Target, a DUF5666 domain-containing protein from Candidatus Thorarchaeota: MSKKIVAGEIVASQTAKLPSSDKEYGFITVQTPEKNNVKLKVDMATNYETIERGQRVVVEYDQLGGTDILSAKKITKE

Starting nanobody (VHH): QVQLVESGGGLAQAGGSLRLSCAASGRTSSISVMAWFRQPPGKEREFVAAGFWSVGRTYYADSVKGRFTISRDNAKNTVYLQMNSLKPEDTAVYYCAAGGPYLTEDSNEYDYWGQGTQVTVSS

The site centers on the target's first strand, K4 to A7, with S2 and K3 leading into it. On one side lie T32, the P33–E34 loop, N36 and V38, and also nearby are V58, Y61 and the C-terminal E78. In the starting design, the nanobody's CDR3 residue L103 pairs its backbone with that of target I5, while CDR2 residue F52 lies across target I5, V6 and A7. Numbering runs sequentially along each chain and follows no antibody scheme. All structures and binding outcomes here are computational predictions, and none has been measured.

Each variant is built on the working design, the best so far, and compared with it. Swaps are always in the nanobody.

Swapping I to Y at position 31, in CDR1, is expected to reduce affinity sharply. Both side chains only graze target E34, but the surroundings shift. The nanobody gains hydrogen bonds from the S32 backbone to target E34 and from R57 to target T76, and its P101 meets target T32. Meanwhile its S54 loses target P33 and E34, and its V55 leaves target A7. The larger ring may unsettle the neighboring CDR2.

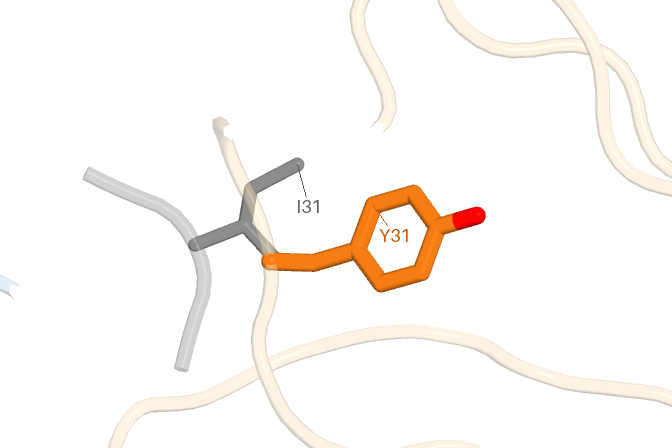
I to Y at position 31, with no target residue near enough to draw; close-ups show the old side chain in gray, the new one in orange and target residues in blue. These views use one predicted model apiece and draw its polar contacts as dashes; some don't hold up in repeat predictions, and the text doesn't count them.

With F to Y at position 52 and Y to F at position 59, both in CDR2, computed binding goes down steeply. F52 covers target I5, V6 and A7 in the working design, and Y59 also rests on I5. The variant in effect moves a hydroxyl between these rings. It has no reliable docked structure, and the pair alone cannot show which swap matters.

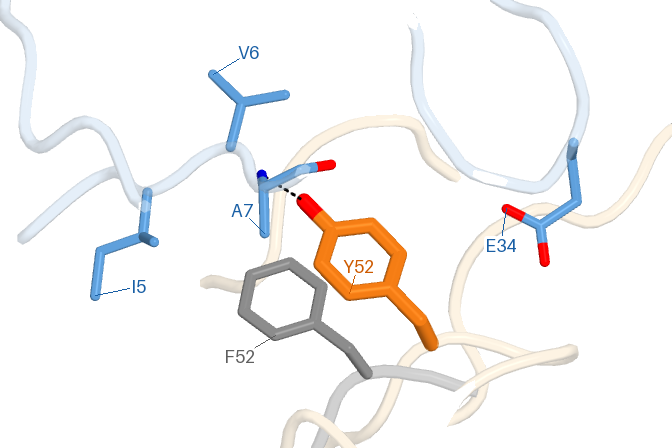
F to Y at position 52, with target I5, V6, A7 and E34.

Combining I to L at position 31 with E to K at position 105, in CDR3, is predicted to diminish binding greatly. I31 is marginal to the interface and E105 has no stable partner, so their contacts do not explain why the complex becomes uncertain. The charge reversal could be unwelcome near the target's lysine-rich N-terminus.

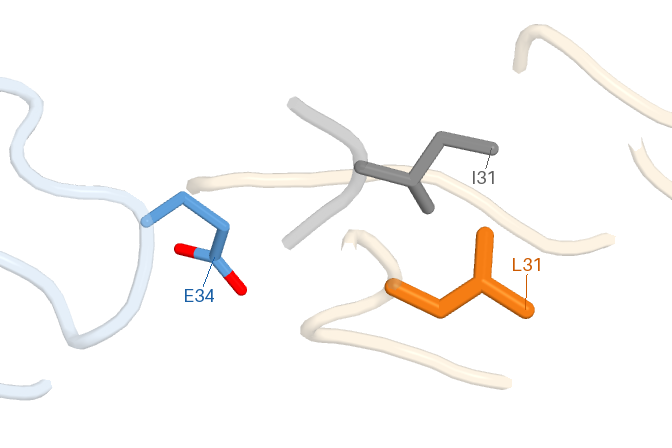
I to L at position 31, beside target E34.

Y to N at position 59 plus Y to R at position 102 makes the modelled interaction much weaker. Two aromatic rings go at once, one from target I5 and the other, in CDR3, from target K4 and Y61. Neither polar replacement offers a comparable flat surface, and the nanobody cannot be placed with confidence.

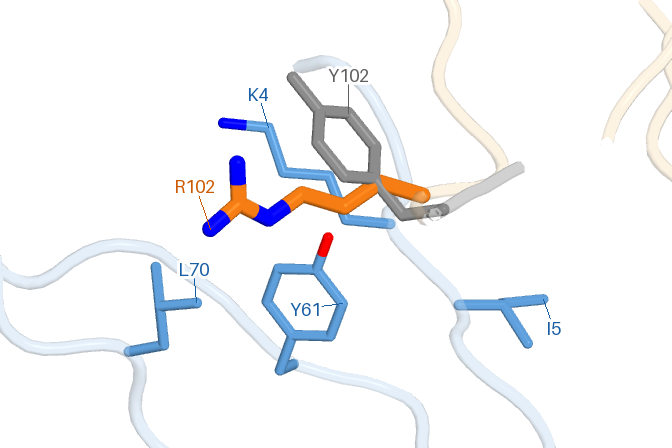
Y to R at position 102, among target K4, I5, Y61 and L70.

The modelled interface improves with S to A at position 32, L to I at position 103 and Y to W at position 110. In CDR1, A32 rests against target E34, where serine makes a hydrogen bond. I103 keeps the backbone pairing with target I5 but lacks the leucine's side-chain contact. W110, like the tyrosine, has no lasting contact with the target. Elsewhere in CDR3, E109 forms a salt bridge with target K4, which may reflect a better-seated loop. No single swap can take the credit, and all three enter the working design.

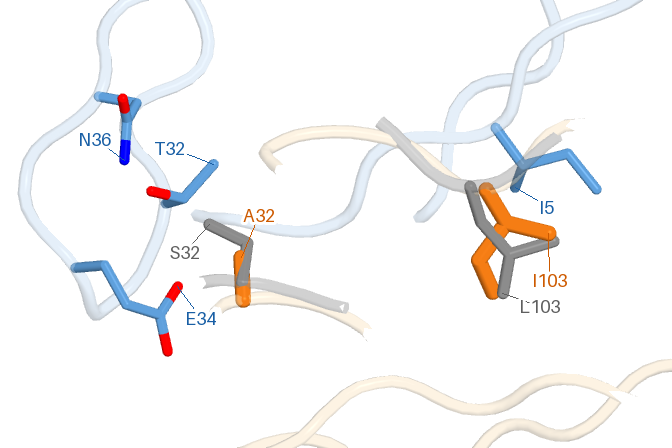
L to I at position 103 and S to A at position 32, with target I5, T32, E34 and N36.

When Y to R at position 102 is made alone, computed binding falls a long way, and no dependable binding mode emerges. The tyrosine lies against target K4 and Y61, and an aromatic face suits the long carbon chain of a lysine. Arginine gives up that face and probably brings like charges together.

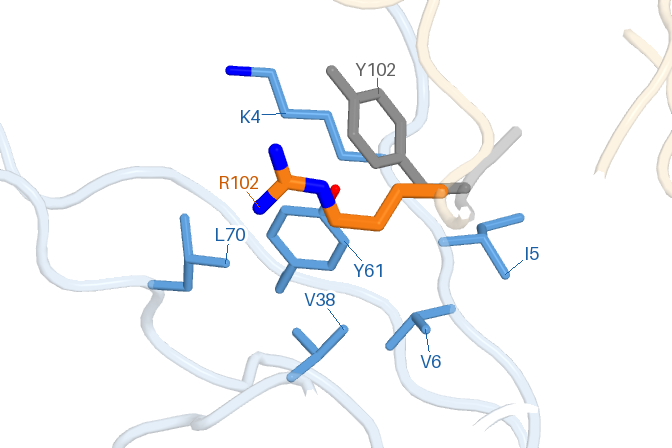
Y to R at position 102, with target K4, I5, V6, V38, Y61 and L70.

F to W at position 52, together with D to Y at position 106, is expected to reduce affinity substantially. W52 covers the same target I5, V6 and A7 as the phenylalanine. In CDR3, where D106 only brushes target S2, Y106 lies against M1 and S2 and hydrogen-bonds to the M1 backbone. These added contacts do not account for the loss. The indole may fit the strand poorly, or a likely mobile chain end may offer little to hold.

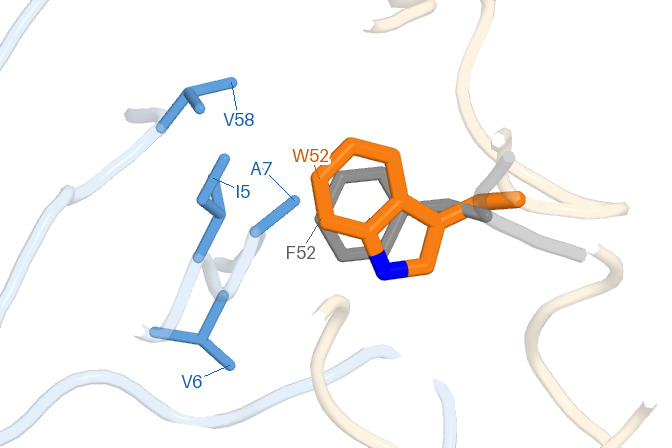
F to W at position 52, over target I5, V6, A7 and V58.

The modelled interface deteriorates badly on swapping T to I at position 104. This CDR3 threonine only skims target S2, K3 and K4, yet the isoleucine variant has no trustworthy pose. Such light contacts do not explain the result, though a larger, nonpolar side chain might disturb the backbone pairing next door.

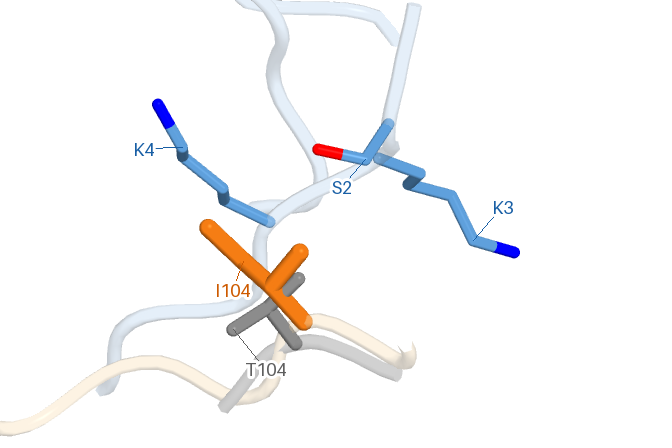
T to I at position 104, overlaid on the working design's pose, near target S2, K3 and K4.

For Y to R at position 59, the modelled interaction gets far weaker, leaving the nanobody's position unresolved. The tyrosine ring helps cover target I5. A flexible, charged arginine is presumably a poor substitute there, especially with target K3 close by.

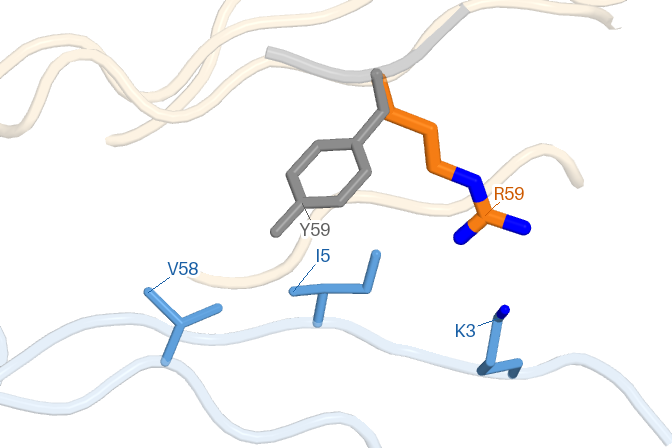
Y to R at position 59, overlaid on the working design's pose, near target K3, I5 and V58.

Three CDR3 swaps, P to G at position 101, Y to W at position 102 and T to D at position 104, are predicted to diminish binding severely. Glycine removes the ring that touches target N36 and frees the backbone, tryptophan adds bulk by target K4, and aspartate adds a charge. All three flank the paired I103. Without a credible complex, their effects cannot be separated.

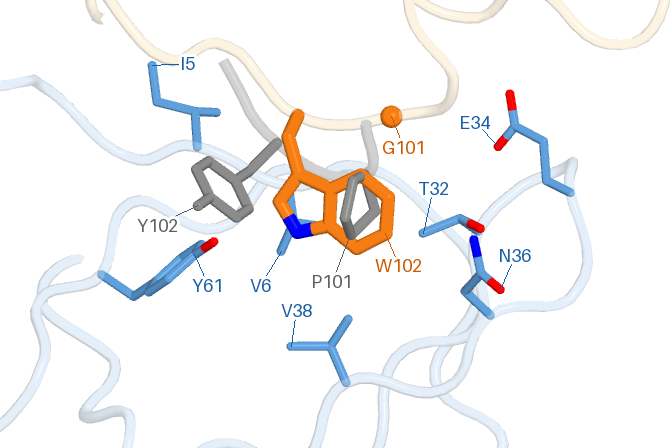
Y to W at position 102 and P to G at position 101, with target I5, V6, T32, E34, N36, V38 and Y61.

Computed binding drops heavily with A to K at position 32 and D to Y at position 106. A32 sits against target E34, so a lysine might seem a natural partner, but the model yields no firm arrangement in which to look for a salt bridge. There may be too little room, or the cost may lie with the tyrosine at 106, which also appears in an earlier unfavorable pair.

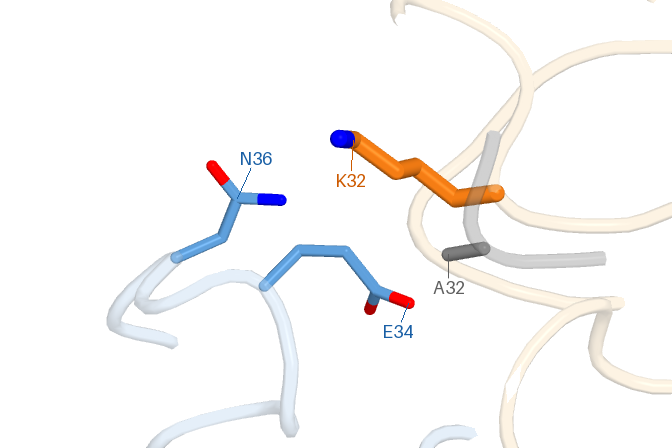
A to K at position 32, beside target E34 and N36.

On its own, F to Y at position 52 is expected to reduce affinity by a wide margin, and the docking becomes unreliable. The only addition is a hydroxyl on the ring that spans target I5, V6 and A7. A likely reading is that this snug, nonpolar spot has neither room nor a partner for it. This swap could by itself account for the earlier result with phenylalanine at 59.

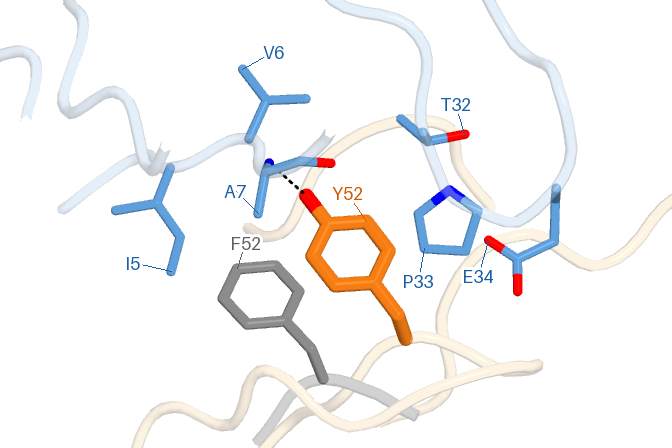
F to Y at position 52, with target I5, V6, A7, T32, P33 and E34.

Swapping P to L at position 101 is predicted to boost binding. Proline touches only target N36, whereas leucine keeps that contact and extends to V38. The nanobody's I103 also settles against the side chain of target I5. The longer aliphatic group appears to cover a hydrophobic patch beyond proline's reach, and L101 joins the working design.

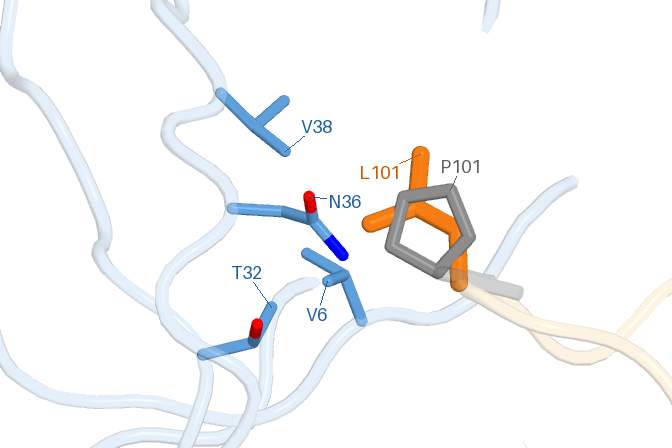
P to L at position 101, with target V6, T32, N36 and V38.

With V to L at position 55 and Y to S at position 102, the modelled interaction gets weaker. In CDR2, L55 touches target E78 just as the valine does. Y102 leans on target K4 in the working design, while S102 touches and hydrogen-bonds to target Y61 instead. The nanobody's G100 backbone gains a hydrogen bond to target N36 and its E109 rests against target K4, but L101 slips off target N36 and I103 loses its side-chain contact with target I5. The new contacts seem not to repay the lost packing, though either swap could contribute.

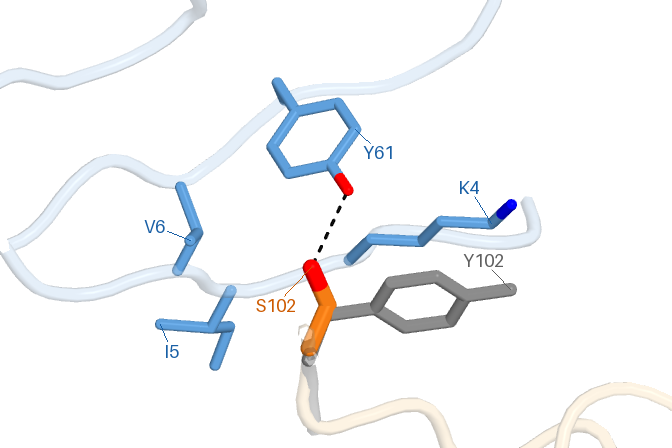
Y to S at position 102, with target K4, I5, V6 and Y61.

A to K at position 32, S to T at position 54 and R to G at position 57 together send computed binding far down. S54 now only just reaches target P33, but R57 lies on target V58 and hydrogen-bonds to T76 and the K77 backbone. Glycine can supply none of those side-chain contacts, and the lysine again replaces a compact residue by target E34. No convincing complex forms in the model to distinguish these causes.

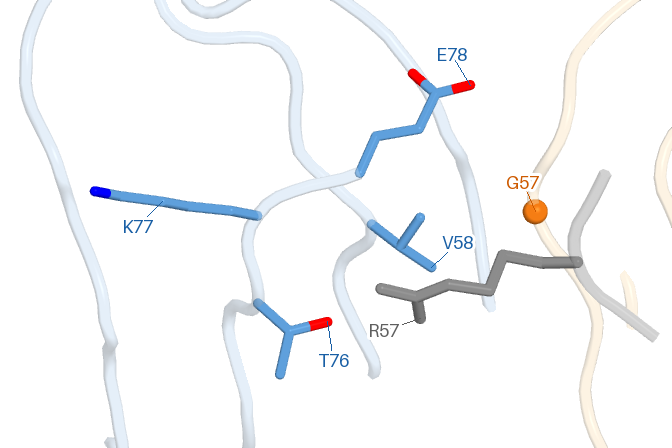
R to G at position 57, with target V58, T76, K77 and E78.

The modelled interface deteriorates with R to H at position 57 and T to V at position 104. H57 still touches target V58 but makes neither of the arginine's hydrogen bonds. V104 rests on target K4, which the threonine only grazes, and the nanobody's S54 moves onto target P33. The missing hydrogen bonds are a plausible cost. Valine, about the size of threonine, at least allows a defined pose where isoleucine does not.

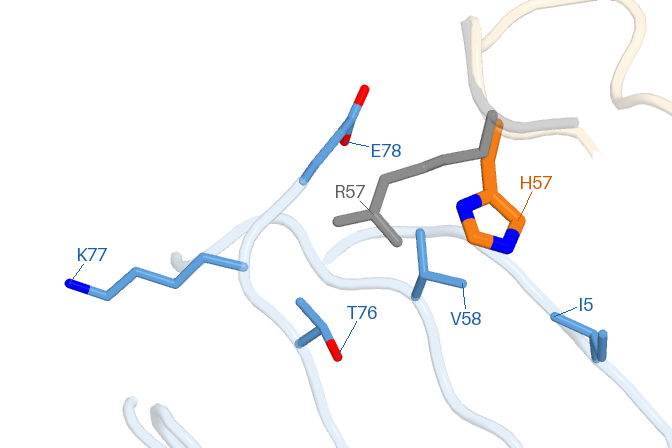
R to H at position 57, with target I5, V58, T76, K77 and E78.

Taken singly, Y to W at position 102 is predicted to diminish binding considerably. Both rings lie on target K4, so the contacts offer no explanation. Given the arginine and serine variants, the position seems to need the particular size and shape of tyrosine.

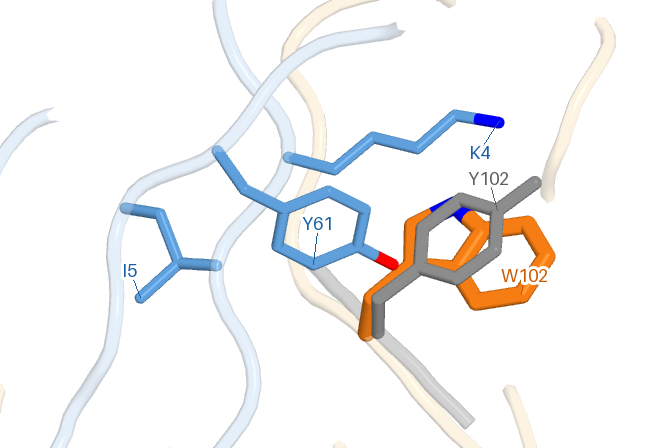
Y to W at position 102, with target K4, I5 and Y61.

R to Q at position 57 is expected to reduce affinity. Like histidine, glutamine stays on target V58 but loses the hydrogen bonds to T76 and the K77 backbone, and the nanobody's S54 again meets target P33. The shorter polar side chain apparently gives up the arginine's reach without enough new packing in return.

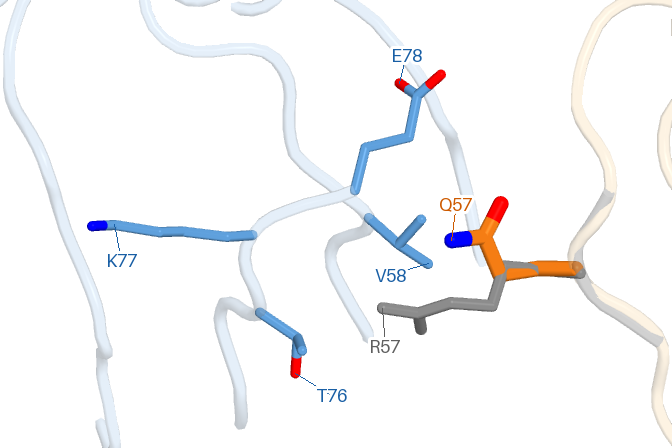
R to Q at position 57, with target V58, T76, K77 and E78.

Computed binding goes up with S to R at position 54 and R to W at position 57. Where serine hardly touches target P33, R54 lies along P33 and E34 and forms a salt bridge with E34. W57 gives up the hydrogen bonds to target T76 and K77 but spans both V58 and I5. The nanobody's V55 also regains target A7, and its G100 backbone hydrogen-bonds to target N36. A broad ring may compensate at 57 in a way that histidine and glutamine cannot, although the gain could come mainly from R54. Both swaps are carried forward.

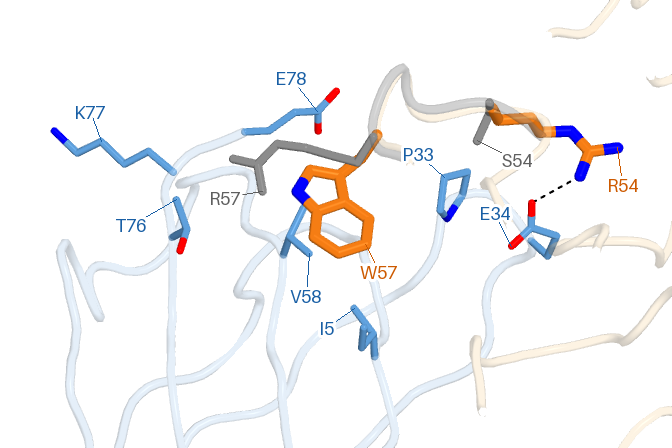
R to W at position 57 and S to R at position 54, with target I5, P33, E34, V58, T76, K77 and E78.

That variant is the best design overall: QVQLVESGGGLAQAGGSLRLSCAASGRTSSIAVMAWFRQPPGKEREFVAAGFWRVGWTYYADSVKGRFTISRDNAKNTVYLQMNSLKPEDTAVYYCAAGGLYITEDSNEWDYWGQGTQVTVSS

It differs from the start in carrying A32, R54, W57, L101, I103 and W110. Its modelled interface is confident, and its predicted binding is far stronger than that of the starting nanobody.

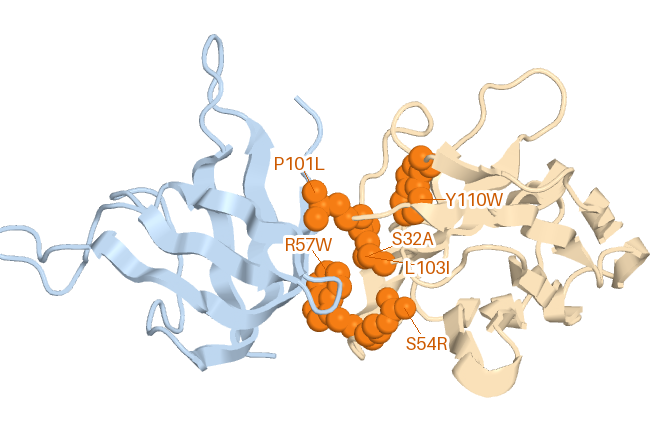
The whole final complex, with the target in pale blue, the nanobody in pale orange and side chains that differ from the start as orange spheres.

The predictions favor a binder that pairs its backbone with the target's first strand and surrounds target I5 with hydrophobic side chains. Here I103 makes the pairing, and F52, W57, Y59 and I103 provide the cover. They favor phenylalanine at 52 across target I5 to A7, tyrosine at 59, where it also hydrogen-bonds to target K3, and tyrosine at 102 against target K4. Leucine at 101, reaching target V38, is the one predicted gain traced to a single swap.

Around this core, the favored design matches charges, with R54 at target E34 and E109 at target K4. It keeps a small residue at 32 and a valine at 55 between target A7 and E78. Position 57 appears to need either arginine's hydrogen bonds or, as seen only alongside R54, tryptophan's wider packing.

The predictions argue against tyrosine at 31 or 52, arginine at 59 or 102 near the target's N-terminal lysines, tryptophan at 102, isoleucine at 104 and glutamine at 57. Lysine at 32 and tyrosine at 106 are also suspect, though neither is tested alone.